Nanobody recognition of a Clostridium anti-sigma factor antagonist

The largely helical site on this Clostridium anti-sigma factor antagonist mixes hydrophobic side chains with acidic and basic ones. A binder must cover nonpolar surface while compensating any polar groups it takes away from water. All structures here are predicted, and every outcome rests on computed interface scores rather than measurement.

Target sequence: MNVNIKDMEDKKYIQLIGNLDGNSSNDVTEQVLDILNENNNIVIDMGKCPYVSSAGLRSLLTIGKTIKLKSGHMNIINLSEDVKEIMEITGFSGIFKGFED

Starting nanobody: EVQVVESGGGLVQPGGSLRLSCAASGFIKSGVVDVIAWYRQAPGNQHERVAIINRGGKTAYPDSVKGRFTISRDNAKNTGYLQMNSLKSEDTAVYYCARILFDFREYDESEYWGQGTQVTVSS

Folding the sequences together gives this model.
Amino acid sequence: MNVNIKDMEDKKYIQLIGNLDGNSSNDVTEQVLDILNENNNIVIDMGKCPYVSSAGLRSLLTIGKTIKLKSGHMNIINLSEDVKEIMEITGFSGIFKGFED
Amino acid sequence: EVQVVESGGGLVQPGGSLRLSCAASGFIKSGVVDVIAWYRQAPGNQHERVAIINRGGKTAYPDSVKGRFTISRDNAKNTGYLQMNSLKSEDTAVYYCARILFDFREYDESEYWGQGTQVTVSS
């Protein structure tokens, strides 16, 4: 798993490359939480992330909780069809909409 | 606390079928997203999710098993099932059932795993 970070106007762009699973999810969570200390407005690009395990879903939930506590915003883009289906089945698609409100 | 017990594993010839069961007991609080997932692990490999189903019956499968495996659940019996057809040697693994609860009110996730059931596909 590689994490690429770019500054974009008033938000941080974060690209996840590889599987979000038990081997990668803790490191990804730590890096994203560090970014949230600088900017509460992030975009996570998962176009190169073909698989999300339950550990990965827990990481996204932890990030979401932190964003809500900081009154920030998170948008996830470029979900593969497989990962999008998992997000819908597990209810995570609703939580991302809730972050925008 | 929720407890999960798998059953139905065994030895089968290539092309054969097995049906796994995942019985859950204990209290599941209301207002949570309640999914049943099946994972497998062969020696030297990571866990691979092979099926997932939510309480409403929506399912997903990876390409490796799509069309061969079918997950189902009986909500009244608090039990999930994995029907495995057209089994191949590469399906040999320990199969784990997981009951995963997402409480989006509290941003909380709980996982309850069984001990695993061996599936061996061999001539």

Numbering runs sequentially along each chain, without an antibody scheme. Initially, the nanobody's CDR3 loop lays Phe102, Phe104 and Tyr107 across a patch that includes target Leu57, Leu61, Phe92 and Ile95. CDR1 meets target Thr90, and CDR2 meets target Glu85 and Ile89. Each variant is made from, and compared with, the best design so far, called the parent.

1. The variant has serine in place of Ala60, which touches target Glu85, and tyrosine in place of Phe104, which lies against target Leu61, Thr90, Gly91, Phe92 and Ile95. Predicted affinity is essentially unchanged, and the parent stays. Ser60 hydrogen-bonds to Glu85 and Tyr104 to the target backbone, but lost packing elsewhere may offset these bonds.

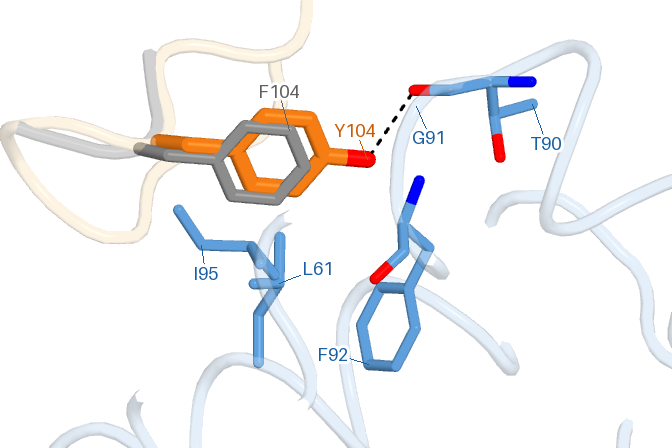
Tyrosine in place of Phe104 near target Leu61, Thr90 and Phe92, with the old side chain gray, the new orange and target residues blue. Throughout, dashed lines are the polar contacts of just the one model drawn; the description keeps to bonds found in a majority of the models.

2. Tryptophan stands in place of Tyr107, which contacts target Leu61, Gly64, Lys65 and Lys68, and glutamine in place of Glu111, which hydrogen-bonds to target Ser54. The variant is predicted to bind better and becomes the parent. Trp107 additionally reaches target Ile95, while binder Gln111 and Tyr39 bond to the Ser54 backbone. The larger ring plausibly buries more nonpolar surface, although either mutation could be responsible.

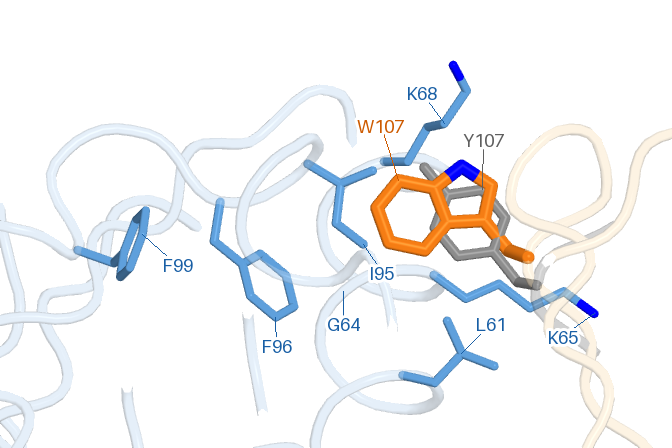
Tryptophan in place of Tyr107 near target Leu61, Lys65, Lys68 and Ile95.

3. Tryptophan is put in place of Asn54, which touches target Ile89 and bonds to its backbone, and tyrosine in place of Trp107, beside target Leu61 and Ile95. Predicted affinity falls sharply. No reliable pose emerges. Since the starting design accommodates Tyr107, suspicion falls mainly on the bulky ring replacing the asparagine amide.

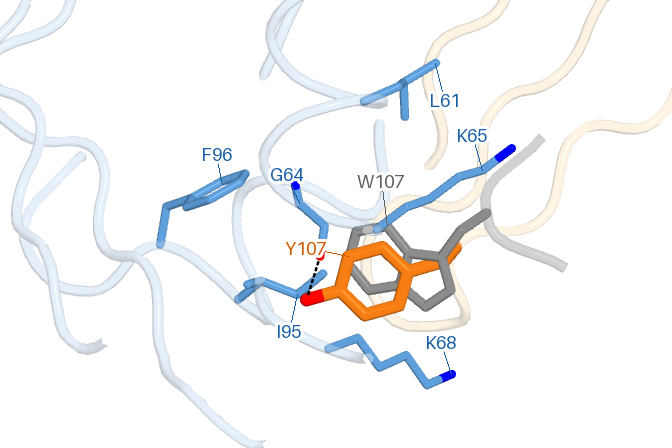
Tyrosine in place of Trp107 near target Leu61, Lys65 and Ile95.

4. The mutations are serine in place of Thr59, leucine in place of Ile100, and glycine in place of both Glu106 and Asp108. The old residues only graze the target, at Glu85 and Ile89, Ser54, Lys65, and Leu61, respectively. This variant is far inferior by the score. Leu100 now rests against Ser54, and the contacts do not explain the loss. The glycines may make CDR3 too flexible.

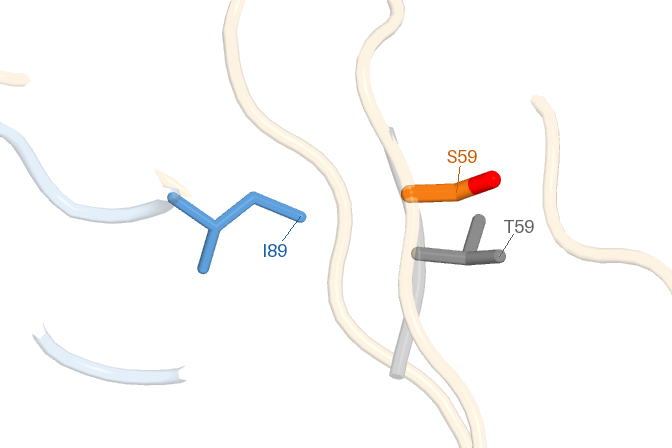
Serine in place of Thr59 near target Ile89.

5. Tyrosine in place of Trp107, on the target's Leu61 helix, accompanies valine in place of Gln111, a partner of the target's Ser54 backbone. The pair is predicted to diminish binding greatly. The complex cannot be modelled with confidence. Only Val111 distinguishes this variant from the starting design, suggesting that the position needs a polar side chain.

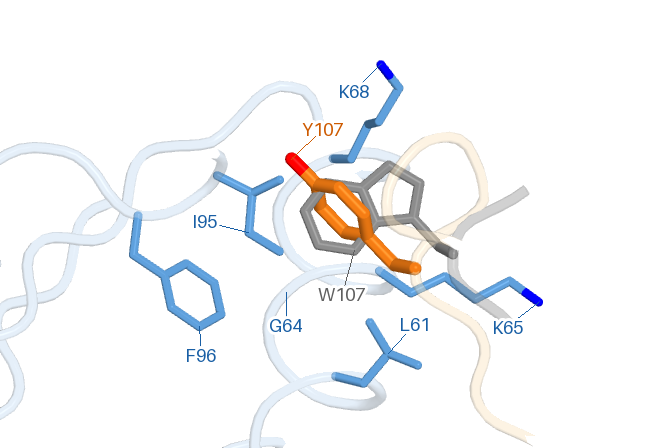
Tyrosine in place of Trp107, overlaid on the parent's pose near target Leu61, Lys65 and Ile95.

6. Isoleucine appears in place of both Val35, on target Thr90, and Phe104, on target Leu61, Gly91, Phe92 and Ile95. Tyrosine also returns in place of Trp107, on the target's Leu61 helix, and glutamate in place of Gln111, at target Ser54. Predicted affinity decreases steeply. Ile35 still meets Thr90, but Ile104 retains only Ile95, and Tyr107 only Leu61 and Lys65. Reduced aromatic coverage is a likely cause.

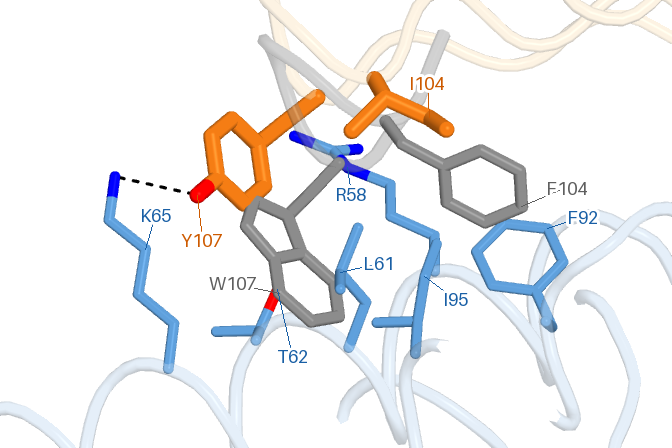
Tyrosine in place of Trp107 and isoleucine in place of Phe104 near target Leu61, Lys65 and Ile95, with the parent overlaid on the new pose.

7. This variant carries methionine in place of Asn54, leucine in place of Phe104, threonine in place of Trp107 and phenylalanine in place of Asp108. The asparagine bonds to target Ile89, the old rings cover target Leu61 and Ile95, and the aspartate skims Leu61. It is predicted to bind far worse. Its placement is uncertain, perhaps because a backbone hydrogen bond and broad ring contacts are removed together.

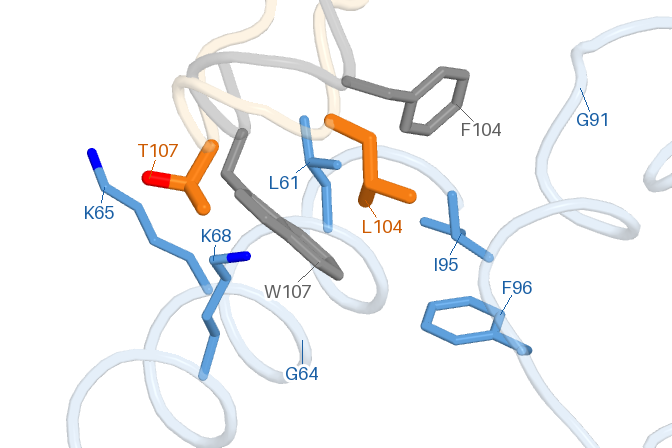
Threonine in place of Trp107 and leucine in place of Phe104, overlaid on the parent's pose near target Leu61 and Ile95.

8. The sole mutation is tyrosine in place of Lys58, which forms a salt bridge with target Glu88 and leans on target Ile89. Predicted affinity falls heavily. No dependable pose is found. A rigid, neutral ring probably cannot substitute for a flexible cation at this acidic edge.

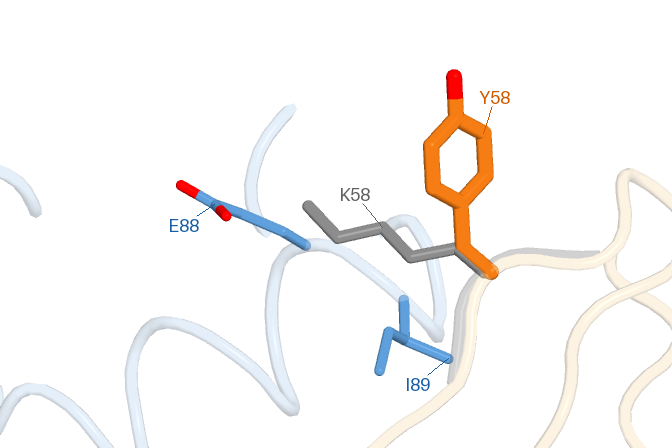
Tyrosine in place of Lys58, overlaid on the parent's pose near target Glu88 and Ile89.

9. Leucine goes in place of both Ala60, against target Glu85, and Trp107, against the target's Leu61 helix and Ile95. By the score, the result is greatly inferior. The binding geometry is unresolved. Leucine probably cannot span the surface that tryptophan covers, though Leu60 may also contribute.

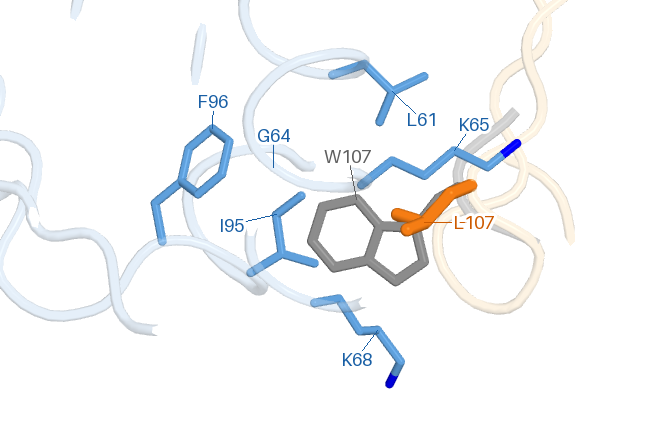
Leucine in place of Trp107, overlaid on the parent's pose near target Leu61, Lys68 and Ile95.

10. Methionine sits in place of Glu109, which touches target Leu61 and forms a salt bridge with target Arg58. Predicted affinity rises, and the mutation is carried forward. Met109 contacts target Ser54, Leu57, Arg58 and Leu61, and its backbone hydrogen-bonds to that arginine. Broader nonpolar packing apparently outweighs the lost ion pair.

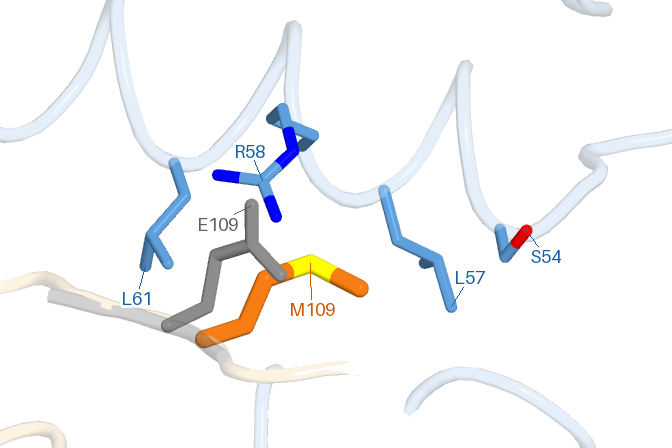
Methionine in place of Glu109 near target Ser54, Leu57, Arg58 and Leu61.

11. Asparagine is introduced in place of Val33, which rests on target Thr90. Predicted affinity holds about level, so valine remains. Asn33 exchanges packing for a hydrogen bond to the Thr90 backbone, seemingly an even trade.

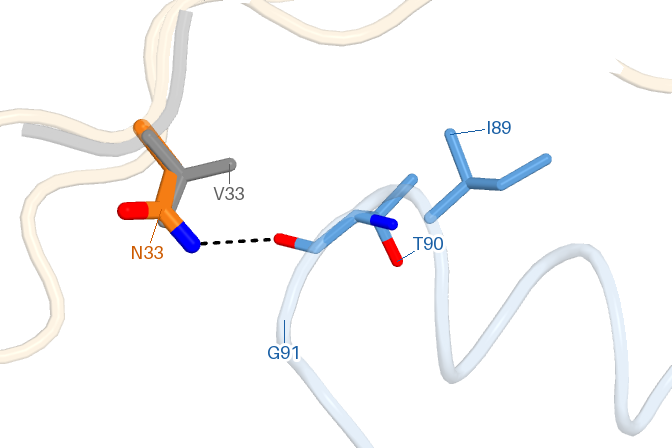
Asparagine in place of Val33 near target Ile89, Thr90 and Gly91.

12. The variant combines asparagine in place of both Val35 and Phe104, aspartate in place of Met109, and serine in place of Gln111. Between them, the old residues cover target Ser54, Leu57, Leu61, Thr90, Phe92 and their neighbours. The combination is predicted to diminish binding severely. No trustworthy pose results, presumably because small polar groups match the hydrophobic patch poorly.

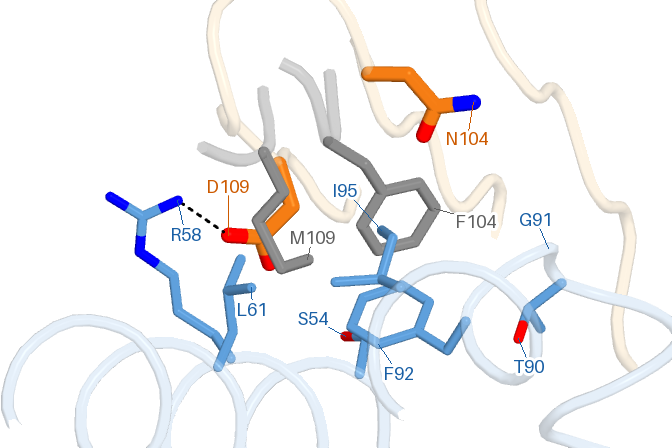
Aspartate in place of Met109 and asparagine in place of Phe104 near target Arg58, Leu61 and Phe92.

13. Valine in place of Ala60, beside target Glu85, comes with aspartate in place of Gln111, bonded to target Ser54. The variant is comparable by the score and is not kept. Val60 extends to target Ile86 and Ile89, and Asp111 pairs with target Arg58. Losing the Ser54 bond, binder Val35's packing and binder Asn54's hydrogen bond may cancel these gains.

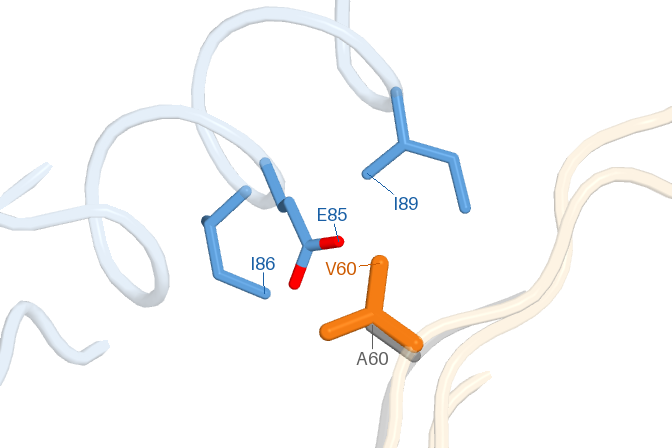
Valine in place of Ala60 near target Glu85, Ile86 and Ile89.

14. Arginine stands in place of Lys58, the partner of target Glu88, and serine in place of Thr59, which brushes target Glu85 and Ile89. Predicted affinity scarcely moves, and the parent is retained. Arginine preserves the salt bridge and serine stays peripheral, consistent with conservative exchanges.

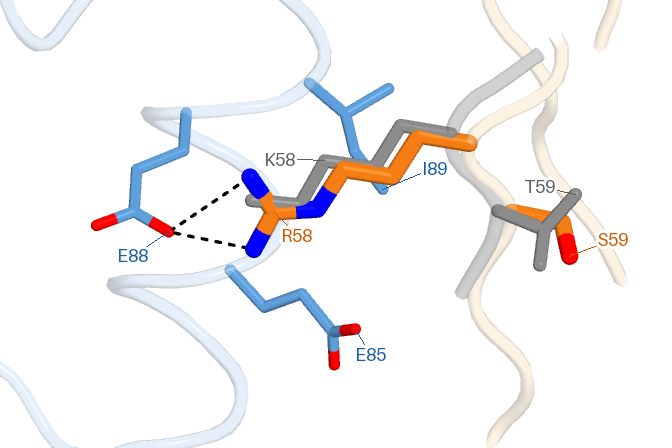
Arginine in place of Lys58 and serine in place of Thr59 near target Glu85, Glu88 and Ile89.

15. Arginine in place of Lys58 and serine in place of Thr59 recur near target Glu88 and Ile89. They are joined by histidine in place of Ala60, on target Glu85, and glycine in place of Arg105, which lacks a stable target contact. Predicted affinity increases, and all four mutations are kept. His60 hydrogen-bonds to target Asp82 and touches target Glu85 and Ile86, binder Arg58 bridges Glu85 and Glu88, and Trp107 reaches target Phe99, though CDR3 loses some other packing. Because the first two mutations make little difference as a pair, the gain probably involves His60, an indirect effect of Gly105, or both.

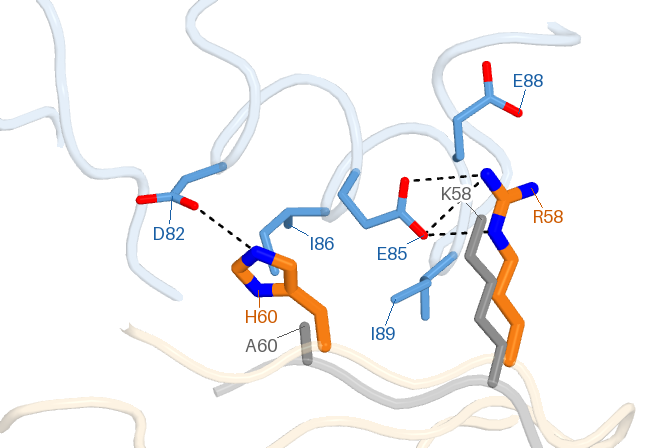
Histidine in place of Ala60 and arginine in place of Lys58 near target Asp82, Glu85 and Glu88.

16. Methionine goes in place of both binder Arg58, paired with target Glu85 and Glu88, and Asp108, in slight contact with target Leu61. The variant is predicted to bind worse. Met58 keeps the packing but loses the salt bridges, while Met108 remains marginal, so the missing positive charge is the likelier cause.

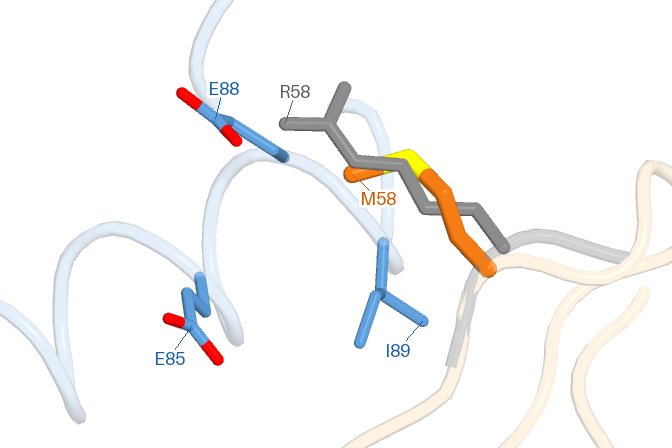
Methionine in place of binder Arg58 near target Glu85, Glu88 and Ile89.

Variant 15 is the best overall, with a confidently modelled interface, and is predicted to bind far better than the starting nanobody. It carries Arg58, Ser59, His60, Gly105, Trp107, Met109 and Gln111.

Final sequence: EVQVVESGGGLVQPGGSLRLSCAASGFIKSGVVDVIAWYRQAPGNQHERVAIINRGGRSHYPDSVKGRFTISRDNAKNTGYLQMNSLKSEDTAVYYCARILFDFGEWDMSQYWGQGTQVTVSS

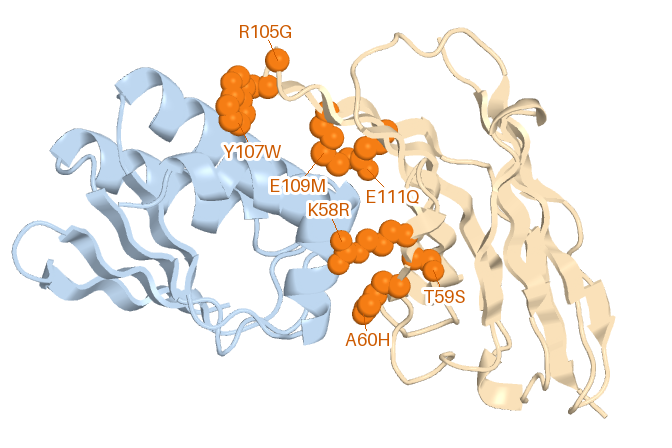
The final complex, with the target pale blue, the binder pale orange and side chains that differ from the start as orange spheres.

The predictions favor broad hydrophobic coverage of target Leu57, Leu61, Phe92 and Ile95, supplied by binder Phe102, Phe104, Trp107 and Met109. Facing target Asp82, Glu85 and Glu88, they favor a cation at binder position 58, with histidine at 60 in the best combination. Binder Asn54 offers a compact hydrogen-bonding group to the target backbone, and a polar residue at 111 suits target Ser54, while position 33 accepts valine or asparagine. They disfavor a neutral residue at binder position 58 and, on the less certain evidence of combined mutations, bulk at 54, nonaromatic residues at 104 or 107, and paired glycines at 106 and 108.